How can a small helical protein grip a surface where greasy and aromatic side chains lie among charged ones? It has to cover the nonpolar parts while giving nearby charges a partner or access to water. That is the problem posed by this site on a DUF4369 domain-containing protein from Mesonia.

The target sequence is: MNCKLFSLIGLLSLIACQSNEYEKEDFNIKIELDTSNVVLDSITLKSAKTDTKITAKHKDNSTLFKLKDSVNDLYDFKLYTNQGVINKKIWLKGEAIVIKASLKPSTLTLDTVINSPLFYEVQDNSKTLKSLYLENDQNSKIDSFLLKKISEHLDSPISFVMADTYMYRNRENLTRLIRLRDLFNQQSSNFKNHPLQINQKLDETINQLENN

The starting binder, a 73-residue minibinder, is: MKKSKEELLEEFGELLIFENMYPTDELDNEDNIKNIVKQFIKEFAKDYSEEEKKELFKDLKEVLKEFKKERKK

This is the structural model for those sequences.
Amino acid sequence: MNCKLFSLIGLLSLIACQSNEYEKEDFNIKIELDTSNVVLDSITLKSAKTDTKITAKHKDNSTLFKLKDSVNDLYDFKLYTNQGVINKKIWLKGEAIVIKASLKPSTLTLDTVINSPLFYEVQDNSKTLKSLYLENDQNSKIDSFLLKKISEHLDSPISFVMADTYMYRNRENLTRLIRLRDLFNQQSSNFKNHPLQINQKLDETINQLENN
Amino acid sequence: MKKSKEELLEEFGELLIFENMYPTDELDNEDNIKNIVKQFIKEFAKDYSEEEKKELFKDLKEVLKEFKKERKK
């Protein structure tokens, strides 16, 4: 079976595409835009774990990204419009993700993100955490909530950002910091070199507390 | 049970670290910085006097600027 991969790099002419099964399945992230009073030229995508920017032309109200790795990171989108550049950072985890958004001259609204439960969990976690801070004497619940979420997401680099919050809150609590280190010892080696990893900062904080 | 300024500054810092999970391009705009601080005071410092809110506003802006500076490293 021969599937042809269309190159996204350096193509300036009209793409003469025939429908085929490979093209229908050849995206990891699709962005569908409803634009108003603005012209979108292109979108640049960068994940936190790679320095490589991928640029795709916006065509037929959509932009398609085929990624080498599975979708499981913080993604930086830059939308190049005739009225400026709009930058958006989004936590995504899933397969064949579709982002439906509304674009206005200076505003991008994410209307729906299909096949990324992580996107919606991030919103819910923010709301839950803020509500706990608004109430008095909720420190135990805040710390328990953070630990629970870190433990649930050891297969995602998002755990590093949640751990950064927990480490800051508990920066003088050696027992809790050692527990956090033990959790990250369970994490896959795939994330040890991730730019958001906190392992060095955590080890340094523990060493400082142990040495007074 | 009015929280102290020190507690609110600490909680603001903790929420800023947590918000790093979201798109943060809004932190590059000074007007957005001011609006973030005003919203926090409105939600978390309702019991503060206007004089106390003015002092808190100044201190919260400094926390946000340090957070932004640290994240750009």

Every structure here is modelled, and every effect on binding comes from computation, not experiment. Each candidate makes its swaps in the current lead, the best binder so far, and is compared with it.

What happens with E14A/F18M, both in the binder's first helix? This candidate comes out far behind in the prediction. In the starting design, E14 hydrogen-bonds to target Y133 and forms a salt bridge with R169, while F18 lies against target N125, S126, L129 and L146. Alanine cannot make those polar bonds and methionine has no ring, but the variant cannot be placed reliably, so neither explanation can be checked.

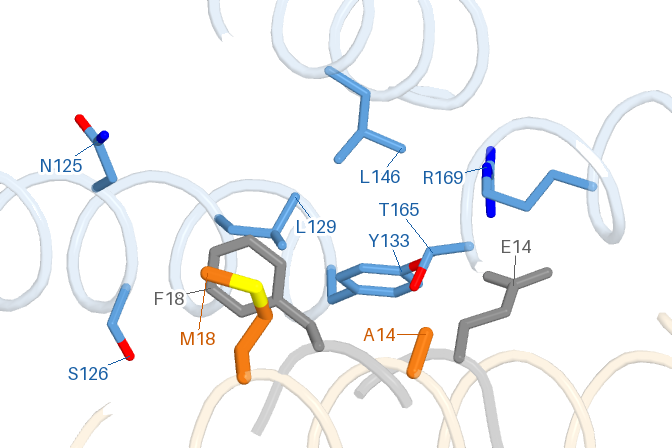
E14A/F18M is shown near target L129, Y133 and R169, with old side chains gray, new ones orange and target residues blue. Dashes in these pictures mark polar contacts in a single prediction; the text goes by what most predictions agree on, which may be fewer bonds.

How does D25H fare, in the loop after that helix? Predicted binding is about unchanged, and the starting design stays. Aspartate rests against target N87, whereas histidine finds no lasting partner, suggesting that this contact contributes little.

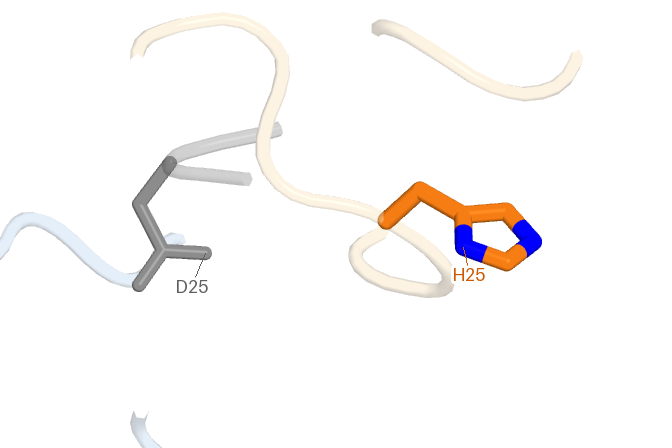
D25H is shown with the old binder overlaid on the new pose and no target residue near enough to draw.

What about F18Y/M21S, at the helix end and in the loop? The pair is expected to enhance affinity and becomes the current lead. Y18 keeps a ring against target L129 and L146, along with the backbone hydrogen bond to T165. Position 21 trades methionine's contact with target V122 for serine's with V161. A smaller neighbor may help the ring settle, though the two effects cannot be separated.

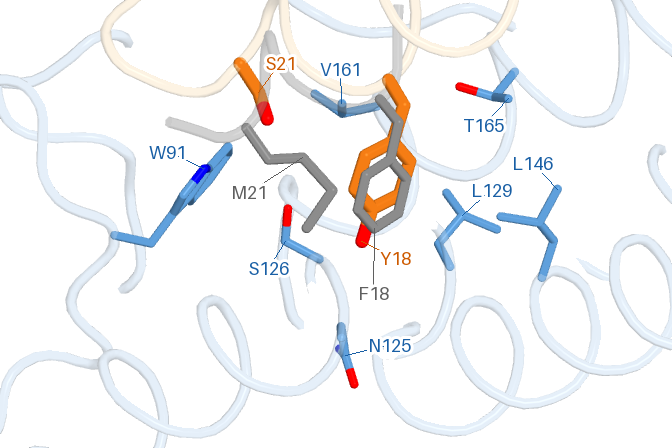
F18Y/M21S is shown among target L129, L146, V161 and T165.

Where does L15M/S21H, in the same helix and loop, leave the binder? It is predicted to bind far more weakly. In the current lead, L15 touches target Y133 and S21 touches V161. A more flexible chain at 15 or a ring at 21 might disturb this fit, but no dependable model of the complex emerges.

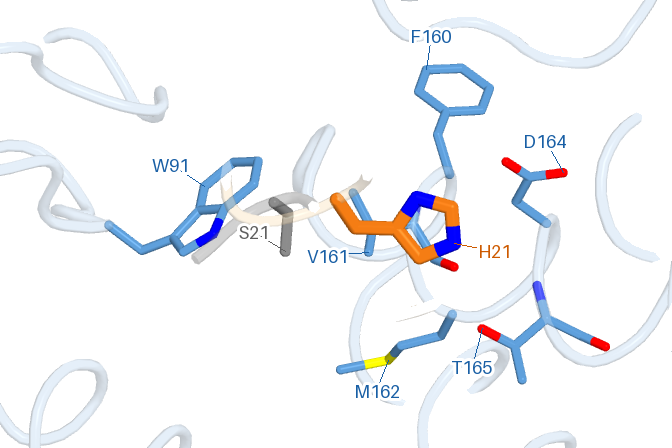
S21H is overlaid on the earlier design's pose, near target F160, V161 and M162.

What does E11I do in the first helix? It comes out ahead in the prediction and is carried forward. Both side chains lie against target Y133, and isoleucine plausibly suits the aromatic ring better than a charged glutamate does. Binder K3 also gains contacts with target L134 and N136, while binder M1 loses its backbone hydrogen bond to N136.

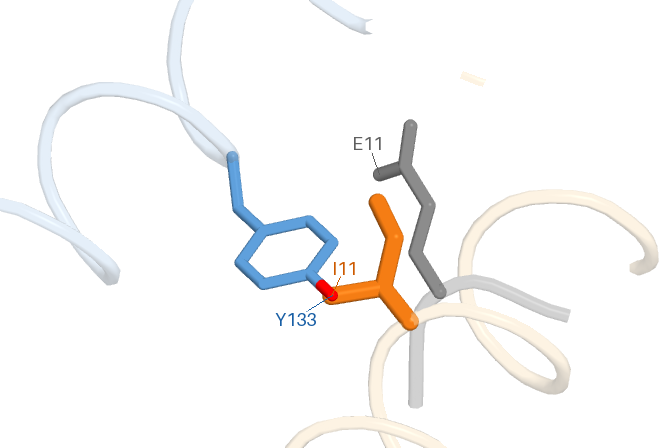
E11I is shown beside target Y133.

How does Y18F work alongside the loop swap E26L? The combination is expected to reduce affinity sharply. F18 retains tyrosine's contacts and adds target N125 and S126, while L26 gives up only a faint touch on target N87. The contacts do not explain so large a drop.

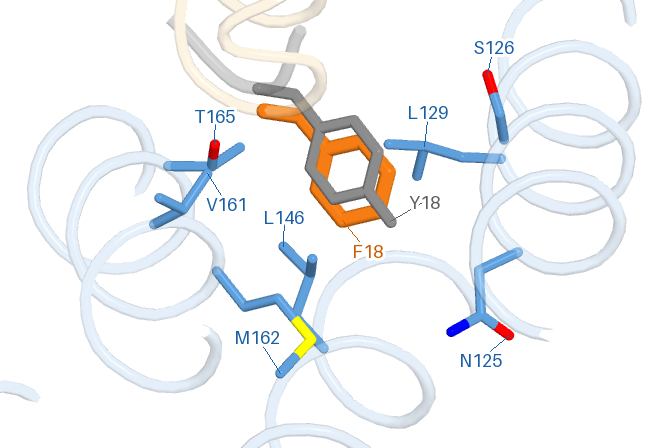
Y18F is shown among target N125, S126, L129 and L146.

And if the pair is Y18F/E26D? This candidate falls behind in the prediction, though less steeply. F18 again covers target L129 and L146, this time missing M162, and D26 grazes N87 as glutamate did. The shared loss of the hydroxyl is a suspect, while the difference between the two candidates hints that an acid at 26 is preferable to leucine.

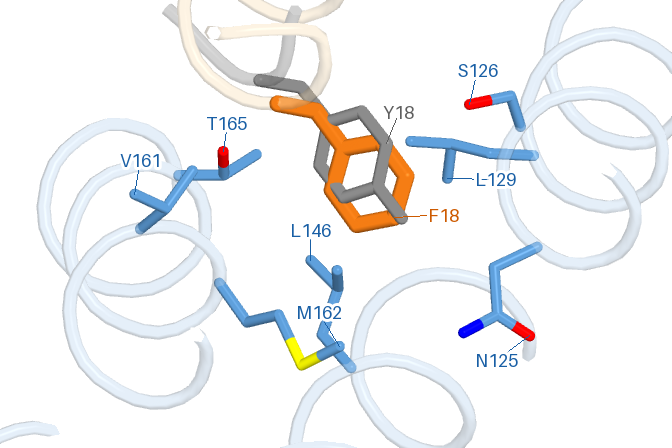
Y18F is shown near target L129, L146, M162 and T165.

What follows from L15N/E62K, in the first and third helices? The binder is predicted to bind more weakly. Leucine spans target L129 and Y133, but polar asparagine touches only Y133. Position 62 has no lasting target contact either way, so the lost nonpolar packing is the likelier cause.

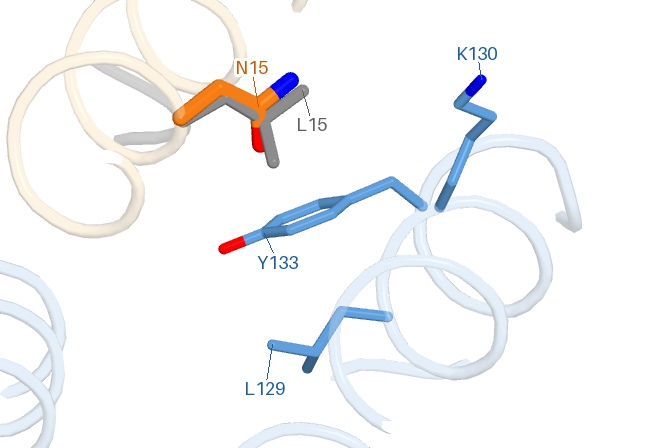
L15N is shown beside target L129, K130 and Y133.

What does F44W bring to the second helix? It is expected to reduce affinity greatly. Tryptophan meets the same target residues as phenylalanine, K130, Y133 and L134, but binder E43 loses its salt bridge to K130. Although binder Y18 gains a contact with target S126, the larger ring may fit this patch poorly.

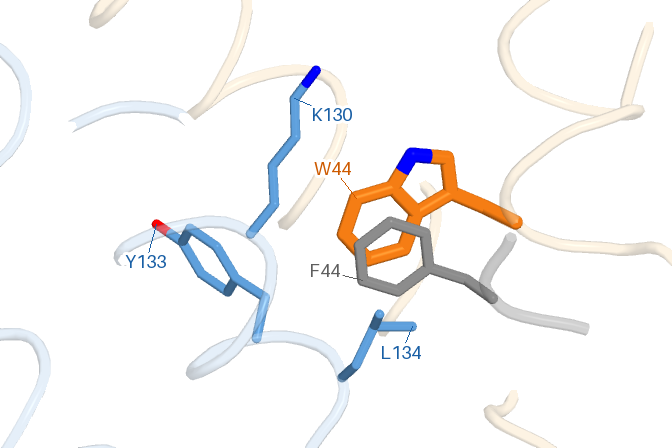
F44W is shown against target K130, Y133 and L134.

How does the charge reversal E19R play out in the first helix? It comes out behind in the prediction. Glutamate hydrogen-bonds to target S126, whereas arginine holds no steady contact. Its positive charge may also be unwelcome near target K130.

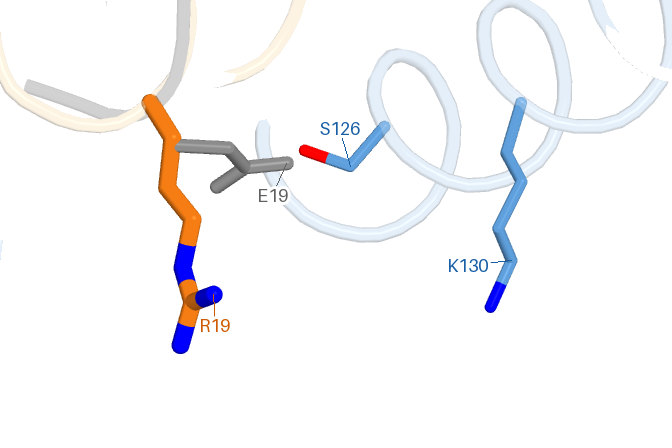
E19R is shown near target S126 and K130.

What of I11V/E26M, in the first helix and the loop? Weaker binding is predicted. Valine still touches target Y133, with one carbon fewer to offer, and methionine loses glutamate's glancing contact with target N87. Either thinner packing or the missing acid could be responsible.

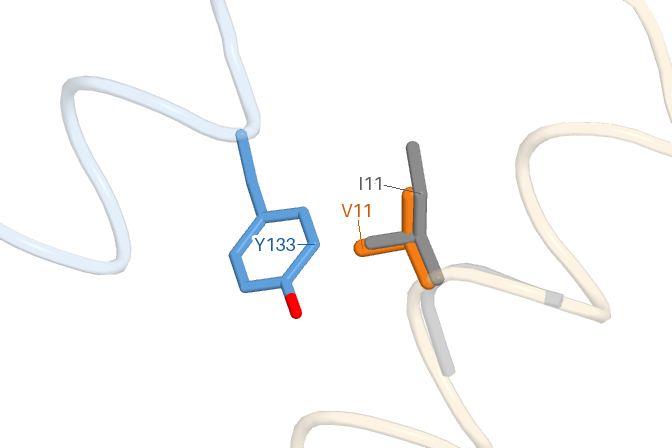
I11V is shown beside target Y133.

What is the effect of K3W/Y18S, in the N-terminal stretch and first helix? These swaps are expected to reduce affinity. W3 still rests on target L134 but lacks lysine's hydrogen bonds to N136 and the backbone of Y133 and E135. S18 keeps its hold on target T165 but cannot reach L129, L146 or M162, so a hydroxyl alone seems a poor substitute for tyrosine.

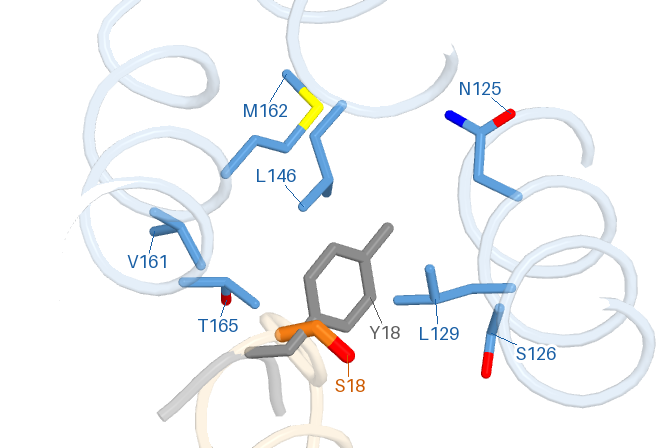
Y18S is shown near target L129, L146, M162 and T165.

How does N20Y/D31F turn out, in the first and second helices? It is predicted to bind more tightly and becomes the current lead. N20 only brushed target K89, D31 had no steady partner, and neither new ring has one. Instead, binder Y22 now lies against K89 and binder P23 gains a backbone hydrogen bond to it, while binder E10 leaves target Y168. The benefit may be indirect, through the loop's position.

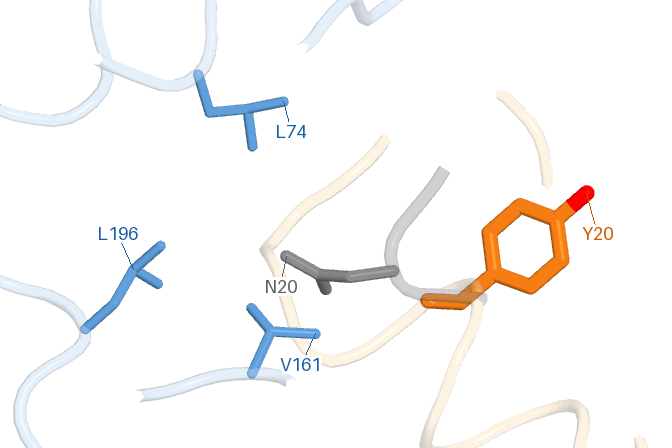
N20Y is shown near target L74, V161 and L196.

What comes of Y18F/S21P, at the helix end and in the loop? This candidate trails in the prediction. Proline adds target L74 and L196 to serine's contact with V161, but F18 touches only M162, losing S126, L129, L146 and the bond to T165. Binder L15 and E19 also let go of target L129 and S126, respectively. New loop contacts apparently fail to compensate for a displaced helix.

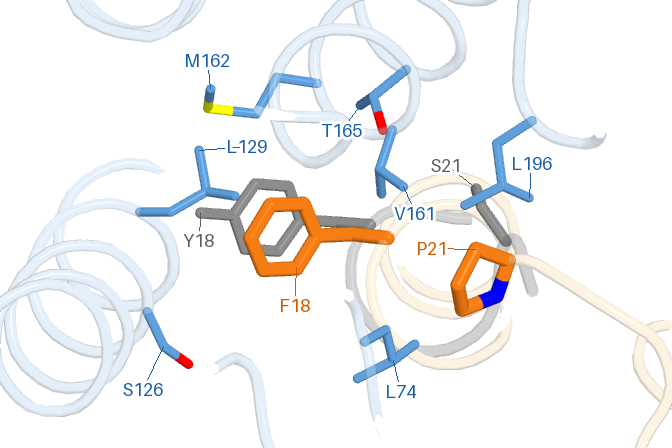
Y18F/S21P is shown among target L74, L129, V161, M162 and L196.

Where does K3R/E19S, in the N-terminal stretch and first helix, land? It is predicted to bind much more weakly. R3 preserves lysine's hydrogen bonds but not its packing on target L134, and S19 loses the bond to target S126. Binder E10 regains target Y168, yet binder Y22 and P23 both release target K89, suggesting a disturbance well beyond the swapped positions.

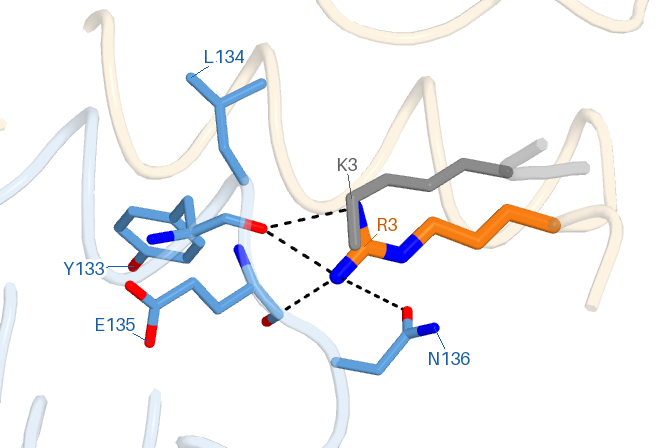
K3R is shown beside target Y133, L134, E135 and N136.

What happens with E14W/F44L, in the first and second helices? The pair comes out far behind in the prediction, with no trustworthy bound arrangement. Tryptophan cannot replace glutamate's salt bridge to target R169, and leucine removes the ring that lay against target K130, Y133 and L134. Either could matter, though both candidates that replace E14 lack a reliable pose.

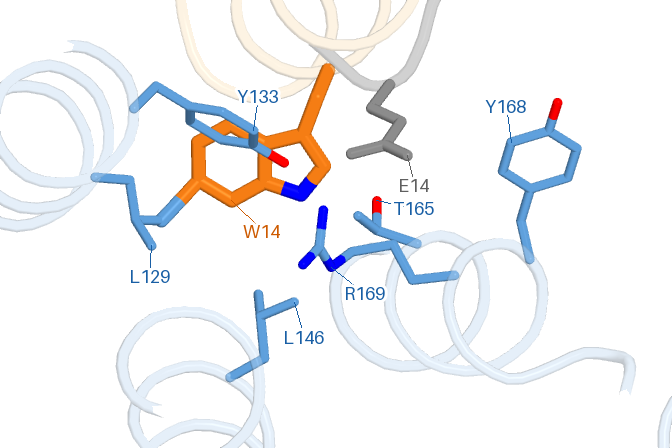
E14W is shown near target Y133, Y168 and R169.

The best design overall carries E11I, F18Y, N20Y, M21S and D31F. It comes out far ahead of the start in the prediction, with a confidently modelled interface.

Its sequence is: MKKSKEELLEIFGELLIYEYSYPTDELDNEFNIKNIVKQFIKEFAKDYSEEEKKELFKDLKEVLKEFKKERKK

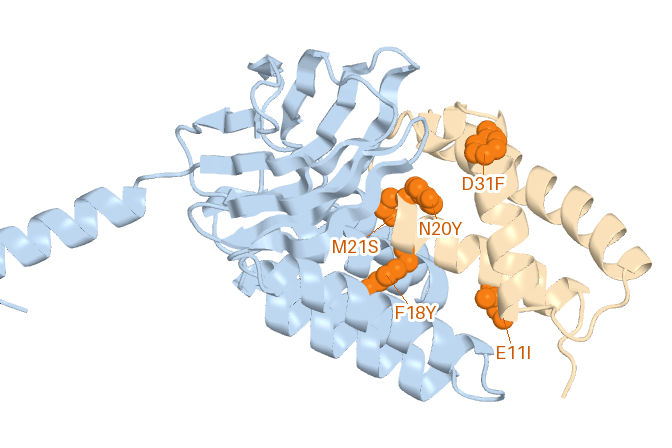
The final complex is shown with the target pale blue, the binder pale orange and side chains that differ from the start as orange spheres.

What, then, does this target want? The predictions favor nonpolar cover around its Y133, supplied by binder I11, L15 and F44, and a tyrosine at binder position 18 against target L129 and L146. They favor keeping the polar partners too: binder E14 for target Y133 and R169, binder E19 for target S126, and binder K3 for the target's Y133 to N136 stretch. In the loop, the favored design has a small serine at 21, with Y22 and P23 engaging target K89, perhaps helped by the rings at 20 and 31.

The clearest swaps to avoid are tryptophan at 44 and arginine at 19, each predicted to weaken binding on its own. Evidence from paired swaps also argues, less firmly, against replacing E14 or Y18, making position 15 polar, putting histidine or proline at 21, or removing the acid at 26.